The target is an HNH endonuclease domain-containing protein from Cyclobacterium.

Target sequence: MLRKLTNAIFFWKEVAKVDGNIFCIYSNKEMSLENLSIDHFIPWSFVTHDQLWNLIPTTRSVNSSKGNNFPSLPEYLDPFVEIQHKAFKVFLENNQNNKKLLYDYTTIFKKDLEGIARLNSEEFGDILKENIHPLYQIGENMGFSTDWTL

Starting binder, a 91-residue minibinder: MKKLSQEEIEKLTEFDEDEAEERLNKLEELVNKYKKLKKEDPESFVKEWQIEDLESKVKRARKLLEKGDSGKEKLKNYFKQFKARLENINQ

Backbone model:
């Protein structure tokens, strides 16, 4: 099976062109575009997909440290949904020719791209959290390690 | 409202334990000025998503400040982010 991380790398590099410097939500350190690693917020071993709403940039060392662990929601959930909302808006505004990549968001938001674009930060974050929490609970019940912090 | 000079950005965003709270207060004031500018002039140099991003980062940095020494390294990294964000707004 080919992993679709090529699309995620393209997506985050396009966001970084507009946003400037990219910072890891886990370490709070700046990353170079050459060193981007793609993290599955909810681990790939649980979700088994590469949809953009679950993917964020980090470093290889942080990604290795996190492994298959579910991240601390008190520590990381708010920064996660915030960076996702920013990335969505920046990419949509600046990449009209490639907006099909954003269709990953339409499946969980149950809205078209214009509907998602009209959401304010709180609304976008609440919907994404509503999708994250059940996955987290199921992963914990299945025996995944939770509450990982860097 | 005029873009900040590089000197003004560096003064606001240099990490200094003794002045961190005052600089966060000034950054919060700046966020409010950008909000007013964007409301009065939607075509202004600052984008709404830039304002939202800066505001959320200032809030989180203030919480780190309240943790004292245990939050110090992360707080220092947030001041690096403030510099980068303000420089990007000025582009």
């Amino acid at each position: 099976m080919l992993r679709k991380l090529t699309n995620a790398i393209f997506f985050w590099k396009e966001v970084a062109k507009v946003d400037g410097n990219i910072f890891c939500i886990y370490s709070n350190k700046e990353m170079s575009l050459e060193n981007l690693s793609i993290d599955h917020f909810i681990p790939w071993s649980f979700v088994t997909h590469d949809q953009l709403w679950n993917l964020i940039p980090t470093t290889r060392s942080v990604n290795s440290s996190k492994g298959n662990n579910f991240p601390s929601l008190p520590e990381y959930l708010d920064p996660f949904v915030e960076i996702q909302h920013k990335a969505f808006k920046v990419f949509l505004e600046n990449n009209q020719n490639n907006k099909k990549l954003l269709y990953d968001y339409t499946t969980i938001f149950k809205k078209d791209l214009e509907g998602i674009a009209r959401l304010n930060s709180e609304e976008f974050g609440d919907i994404l959290k509503e999708n994250i929490h059940p996955l987290y609970q199921i992963g914990e019940n299945m025996g995944f390690s939770t509450d990982w912090t860097l | 409202m005029k873009k900040l000079s590089q000197e003004e950005i560096e003064k606001l965003t240099e990490f200094d334990e003794d002045e961190a709270e005052e600089r966060l207060n000034k950054l919060e004031e700046l966020v409010n000025k950008y909000k007013k500018l964007k409301k009065e002039d939607p075509e202004s140099f600052v984008k709404e998503w830039q304002i939202e991003d800066l505001e959320s980062k200032v809030k989180r940095a203030r919480k780190l400040l309240e943790k004292g020494d245990s939050g110090k390294e992360k707080l220092k990294n947030y001041f690096k982010q403030f510099k980068a964000r303000l420089e990007n707004i000025n582009q």

Every structure and binding effect here comes from prediction rather than measurement.

If we make Gln81Pro/Arg85His in the binder's fourth helix, do we lose affinity? Gln81 rests against the target's Phe23, while Arg85 hydrogen-bonds to the target's Asn21 backbone and sits near its like-charged Lys86.

Result: Yes, predicted affinity falls. Pro81 still meets Phe23, but His85 only grazes target Asp19, and binder Asn77 loses its contacts. Proline may strain the helix, though either edit could be responsible. The starting design remains the incumbent, our best so far.

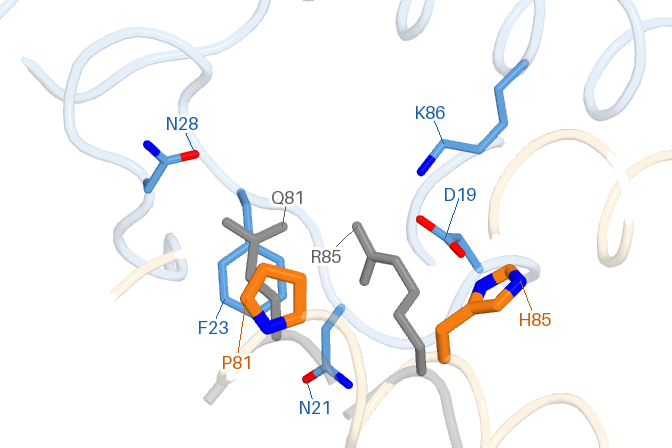
Gln81Pro/Arg85His near target Asp19, Asn21, Phe23 and Lys86, with old side chains gray, new ones orange and target residues blue. Throughout, dashed lines are the polar contacts of just the one model drawn; the discussion ignores those that don't recur across predictions.

What does Arg60Asp/Lys80Tyr do to affinity? Arg60, in the third helix, touches target Pro79 and forms a salt bridge with target Glu82. Lys80, in the fourth, brushes Phe23.

Result: It lowers predicted affinity sharply, leaving no reliable binding pose. Asp60 may repel Glu82, but Tyr80's share is unknown.

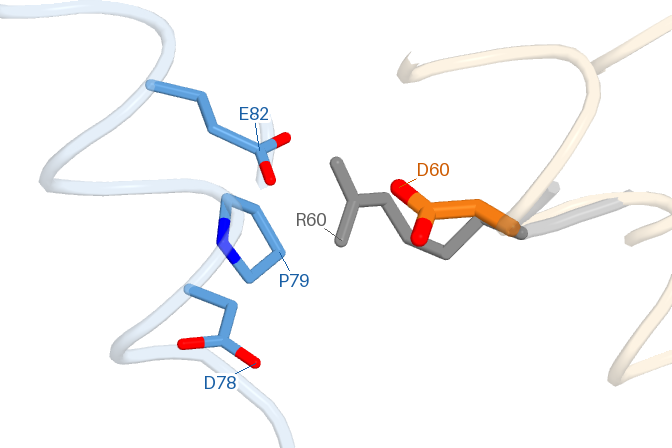
Arg60Asp overlaid on the earlier pose, by target Asp78, Pro79 and Glu82.

Does Trp49Glu/Arg85Phe favour or disfavour binding? Trp49, in the third helix, lies against the target's Val18, Asp19, Lys86 and Val90, while Arg85 bonds to Asn21.

Result: It strongly disfavours predicted binding, and no dependable complex emerges. Glutamate seems a poor substitute for a broad ring covering valines, although Phe85 also gives up a hydrogen bond.

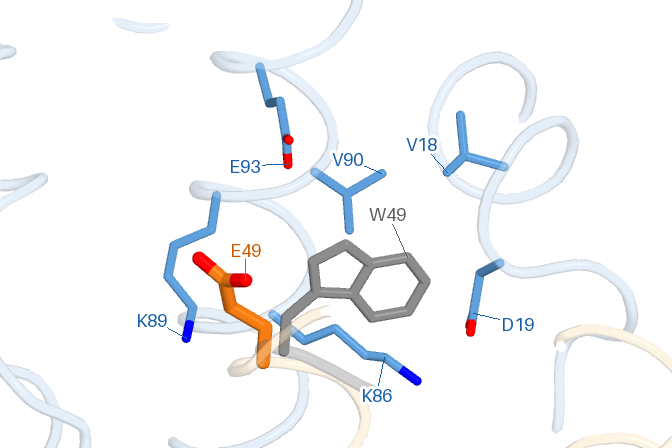
Trp49Glu overlaid on the earlier pose, by target Val18, Asp19, Lys86 and Val90.

Does Asn77Asp improve, impair or maintain binding? Asn77, in the fourth helix, touches Asn28 in a target loop and hydrogen-bonds to the neighbouring Ser27 backbone.

Result: It improves predicted binding and becomes the incumbent. Asp77 keeps Asn28 and trades the backbone bond for a salt bridge to target Lys29. Adding a complementary charge with little change in shape probably explains the gain.

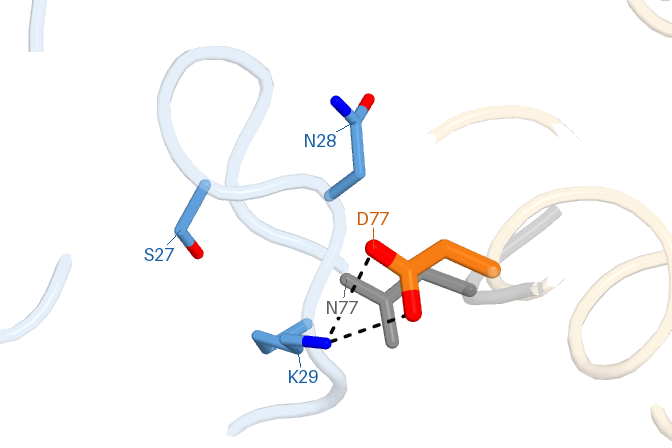
Asn77Asp beside target Ser27, Asn28 and Lys29.

Do we lose affinity with Glu43Asp/Gln81Met? Glu43 sits in a binder loop with no lasting target contact, and Gln81 leans on Phe23.

Result: Yes, predicted affinity drops steeply. Asp43 also stays clear of the target, while Met81 touches Phe23 and Asn28. Suspicion falls on the edit at the interface.

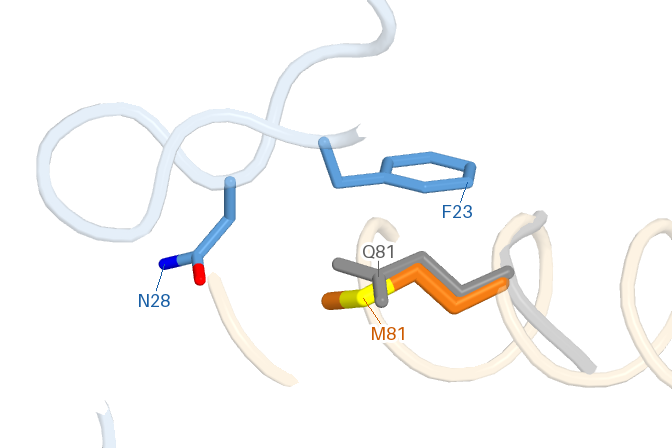
Gln81Met beside target Phe23 and Asn28.

What does Gln81Met do alone, replacing the amide beside Phe23?

Result: It lowers predicted affinity steeply, so this edit suffices for a large loss. Met81 again touches Phe23 and Asn28. The contacts do not explain why it fares so poorly.

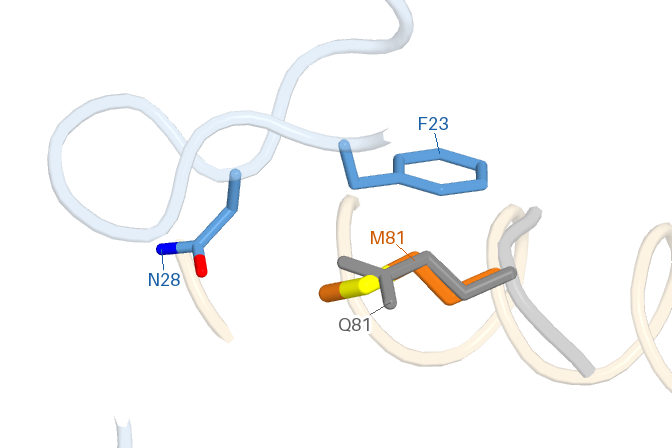
The single edit Gln81Met, with target Phe23 and Asn28.

Is Ser56Asn/Arg85Lys favourable for binding? Ser56, in the third helix, only skims Glu82. In the incumbent, Arg85 lies against Phe23, near Lys86.

Result: It strongly favours predicted binding, and both edits join Asp77 in the new incumbent. The longer Asn56 settles against Glu82. Lys85 keeps arginine's neighbours, adding a salt bridge to Asp19 and a hydrogen bond to the Asn21 backbone. Both plausibly fit better, but this step cannot divide the credit.

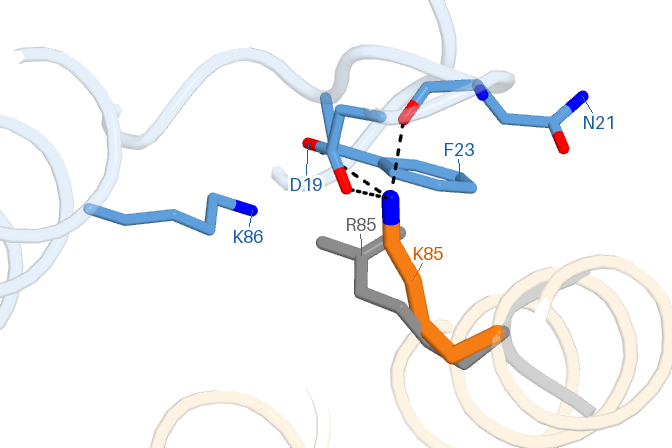
Arg85Lys among target Asp19, Asn21, Phe23 and Lys86.

Would Ala84Arg/Lys85Tyr improve, impair or maintain binding? Ala84, in the fourth helix, nestles against Asn21 and Phe23, and Lys85 engages both of those and Asp19.

Result: It is predicted to impair binding. Arg84 keeps alanine's contacts and pairs with target Glu30, but Tyr85 makes no lasting contact. The new salt bridge may not repay what the lysine provided.

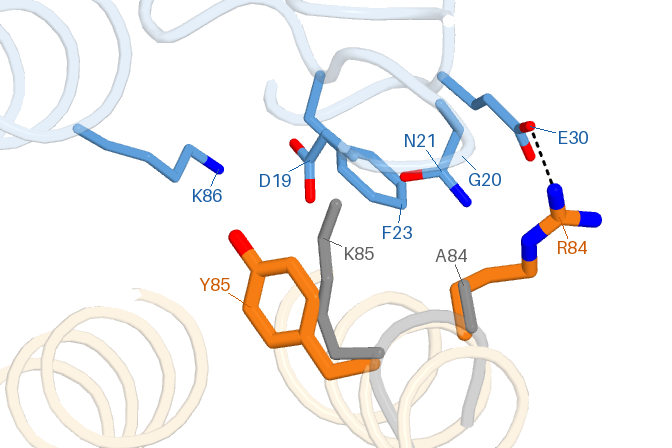
Ala84Arg/Lys85Tyr near target Asp19, Asn21, Phe23 and Glu30.

If Arg60Asn removes the charge paired with Glu82, do we lose affinity?

Result: No, predicted affinity is roughly kept, and the incumbent stays. Asn60 hydrogen-bonds to Glu82. Binder Lys63 and Lys67 gain salt bridges to target Asp78 and Glu75, respectively, perhaps compensating.

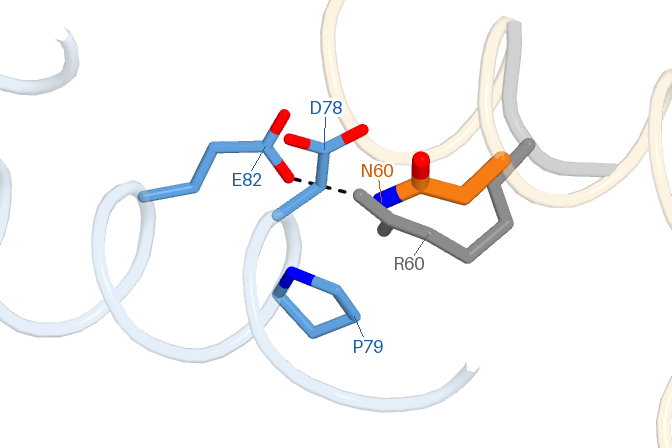
Arg60Asn beside target Asp78, Pro79 and Glu82.

What does Asp77Tyr do to affinity? Asp77 touches Asn28 and pairs with Lys29.

Result: It lowers predicted affinity. Tyr77 touches both residues but cannot form the salt bridge, which supports the idea that charge matters more than bulk here.

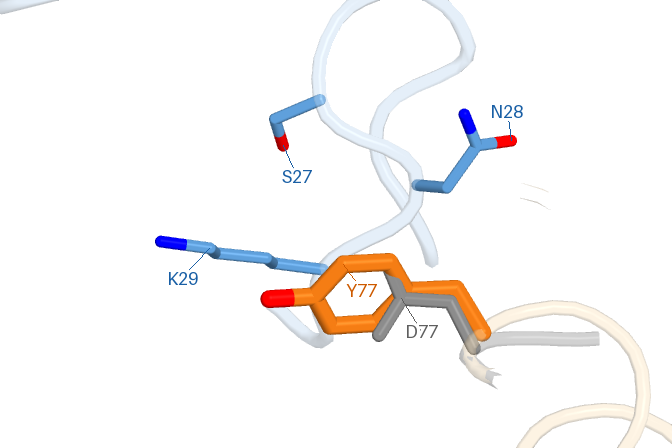
Asp77Tyr beside target Ser27, Asn28 and Lys29.

Does Glu52Arg favour or disfavour binding? Glu52, in the third helix, forms a salt bridge with target Lys89.

Result: It heavily disfavours predicted binding. The binder adopts a different pose, with Arg52 against target His133 and hydrogen-bonded to target Gln137. Turning attraction to Lys89 into repulsion probably unsettles the original arrangement.

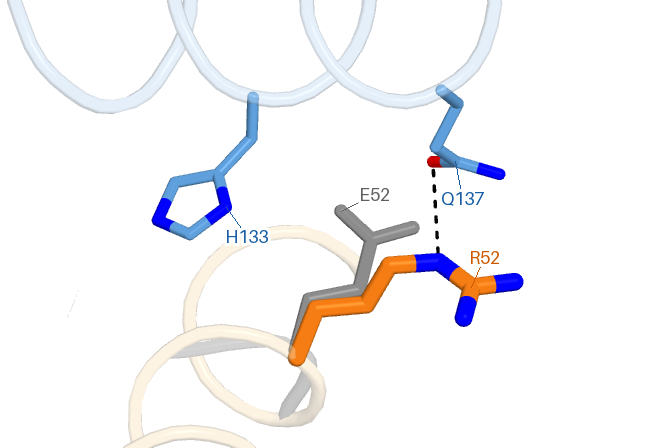
Glu52Arg by target His133 and Gln137, with the old binder overlaid on the new pose.

Does Asn56His improve, impair or maintain binding? Asn56 rests on Glu82.

Result: It roughly maintains predicted binding and is not adopted. His56 keeps Glu82 and hydrogen-bonds to target Ser121, while Lys85 loses its contacts with Asp19, Asn21 and Phe23. These changes may offset each other.

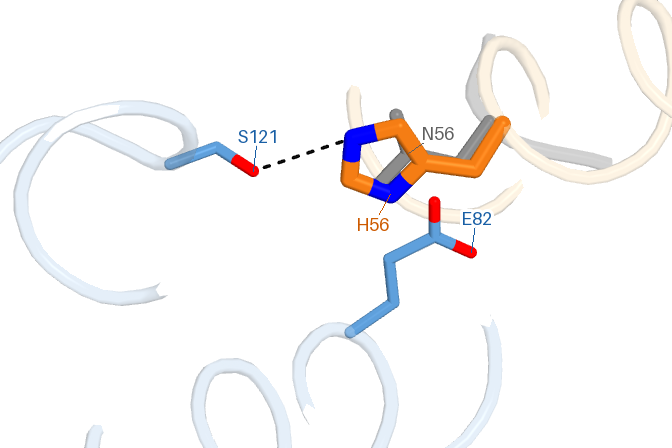
Asn56His with target Glu82 and Ser121.

Do we lose affinity if Arg60Thr shortens the side chain reaching Pro79 and Glu82?

Result: No, predicted affinity holds about level, leaving the incumbent in place. Thr60 hardly reaches Glu82, so arginine's salt bridge looks dispensable. Elsewhere, Asn56 gains a bond to Ser121 and Lys85 loses its pairing with Asp19.

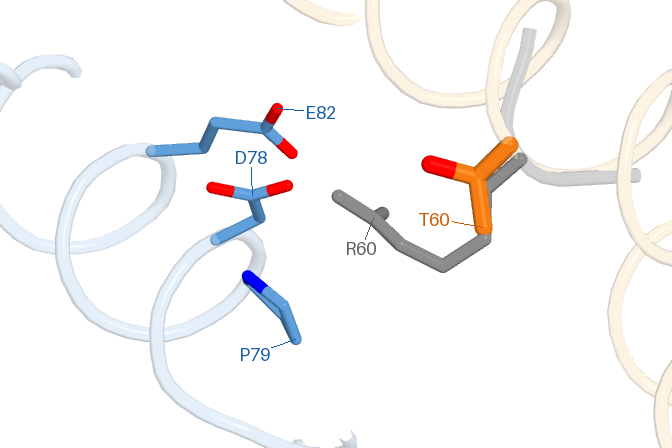
Arg60Thr beside target Asp78, Pro79 and Glu82.

What does Asn56His/Gln81Arg do to affinity? Asn56 contacts Glu82, and Gln81 contacts Phe23.

Result: It greatly lowers predicted affinity, and no trustworthy pose remains. His56 was tolerated alone, which points to Arg81, possibly too large or too positive for a spot near Lys29.

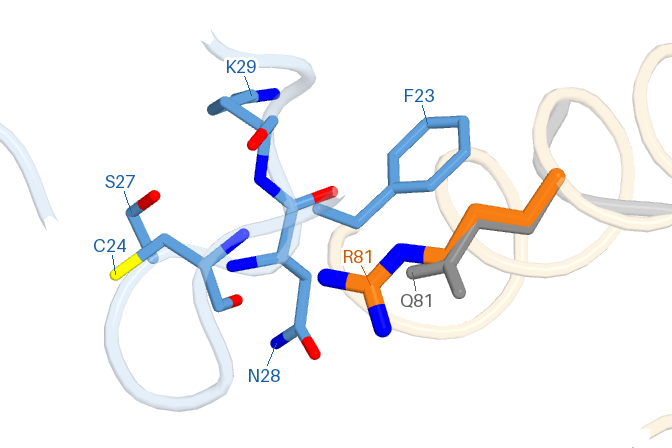
Gln81Arg overlaid on the earlier pose, by target Phe23, Asn28 and Lys29.

Does Tyr78Gln/Gln81Ser favour or disfavour binding? Tyr78, in the fourth helix, only brushes Asn28, while Gln81 sits on Phe23.

Result: It strongly disfavours predicted binding. Gln78 grazes target Asp78, Ser81 bonds to target Glu122 instead of touching Phe23, and binder Lys74 loses its salt bridge to Glu75. The helix appears displaced, and either edit could be the cause.

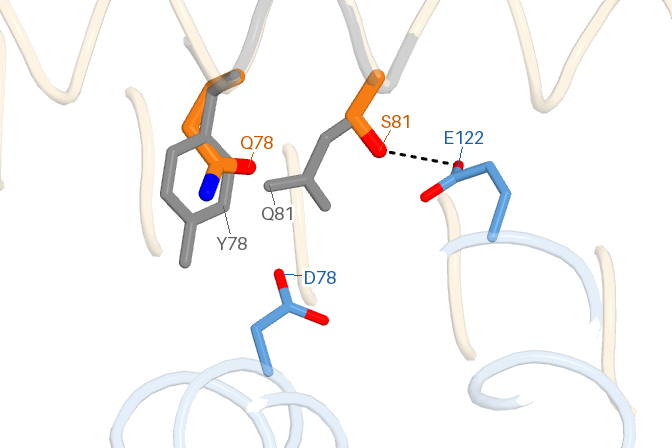
Tyr78Gln/Gln81Ser by target Asp78 and Glu122, with the old binder overlaid on the new pose.

Would Arg60Gln, a neutral replacement against Pro79 and Glu82, improve, impair or maintain binding?

Result: It should roughly maintain binding, by prediction, and the incumbent stands. Gln60 keeps Pro79 and hydrogen-bonds to Glu82. As with asparagine, Lys63 and Lys67 pick up salt bridges that may make up for arginine's.

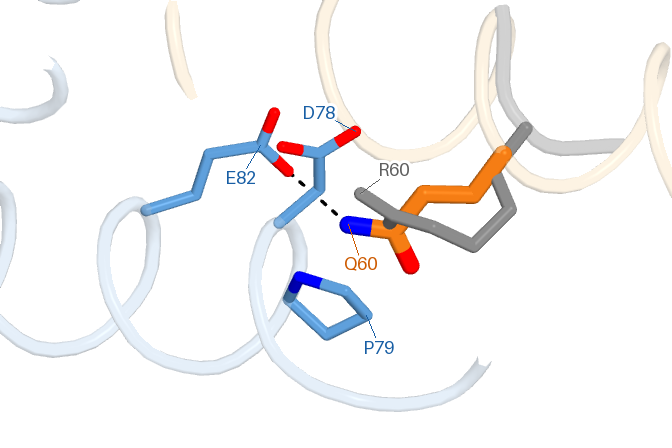
Arg60Gln beside target Asp78, Pro79 and Glu82.

If Arg60Trp puts a ring at that same spot by Pro79 and Glu82, do we lose affinity?

Result: Yes, predicted affinity falls. Trp60 touches Asp78 and Pro79 and hydrogen-bonds to Glu82. Lys85 loses its Asp19 pairing, but that also happened with the tolerated threonine and glutamine. A rigid, bulky ring may simply suit this acidic surface less well.

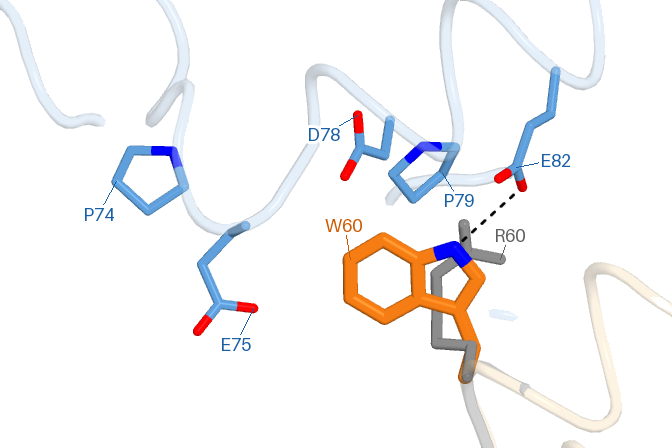
Arg60Trp near target Glu75, Asp78, Pro79 and Glu82.

What does Glu52Tyr/Tyr78Phe do to affinity? Glu52 pairs with Lys89, and Tyr78 lightly touches Asn28.

Result: It lowers predicted affinity sharply. The pose changes, leaving Tyr52 skimming His133 and Gln137, and Phe78 skimming target Pro74 and Glu75. The resemblance to Glu52Arg suggests that losing the Lys89 salt bridge is to blame, though Phe78 may contribute.

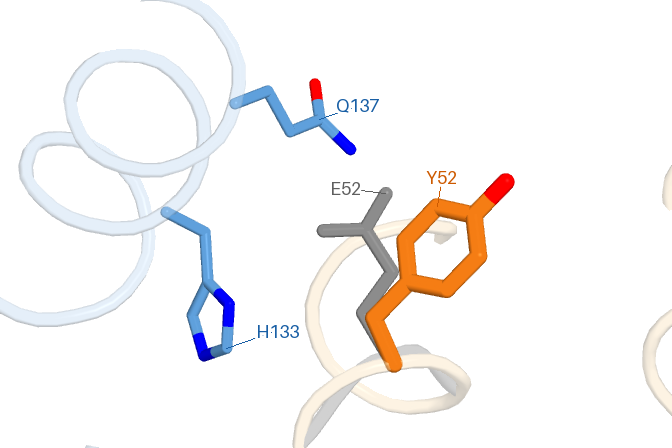
Glu52Tyr by target His133 and Gln137, with the old binder overlaid on the new pose.

The best design overall carries Ser56Asn/Asn77Asp/Arg85Lys. It has a confidently modelled interface and is predicted to bind far better than the start.

Final sequence: MKKLSQEEIEKLTEFDEDEAEERLNKLEELVNKYKKLKKEDPESFVKEWQIEDLENKVKRARKLLEKGDSGKEKLKDYFKQFKAKLENINQ

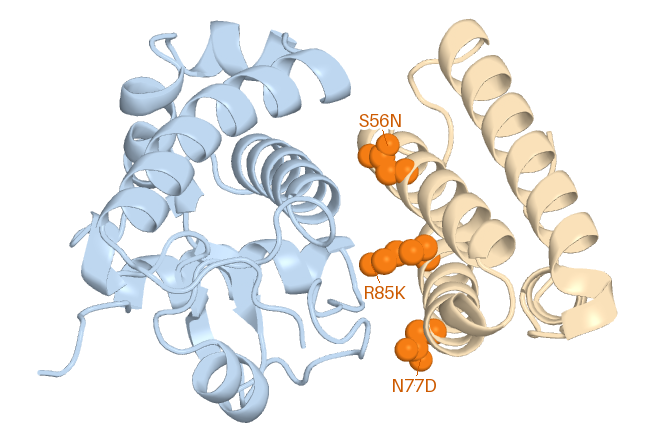
The final complex, with the target pale blue, the binder pale orange and side chains that differ from the start as orange spheres.

For this target, the predictions favour acidic side chains at binder positions 52 and 77, facing target Lys89 and Lys29. They also favour keeping Gln81 against the target's Phe23, since every variant that replaced it fared worse. Trp49 over the target's valines and Lys85 by its Asp19 and Asn21 look worth keeping, although both were replaced only alongside other edits.

There is more freedom around the target's Glu82. Binder position 56 accepts asparagine or histidine, and position 60 accepts arginine, asparagine, glutamine or threonine. The predictions argue against a positive charge at 52, tyrosine at 77, tryptophan at 60 and, less certainly, an acid at 60 or a ring at 85. Extra contact alone is a poor guide here: Met81 touches more of the target than glutamine does, yet is predicted to bind far less well.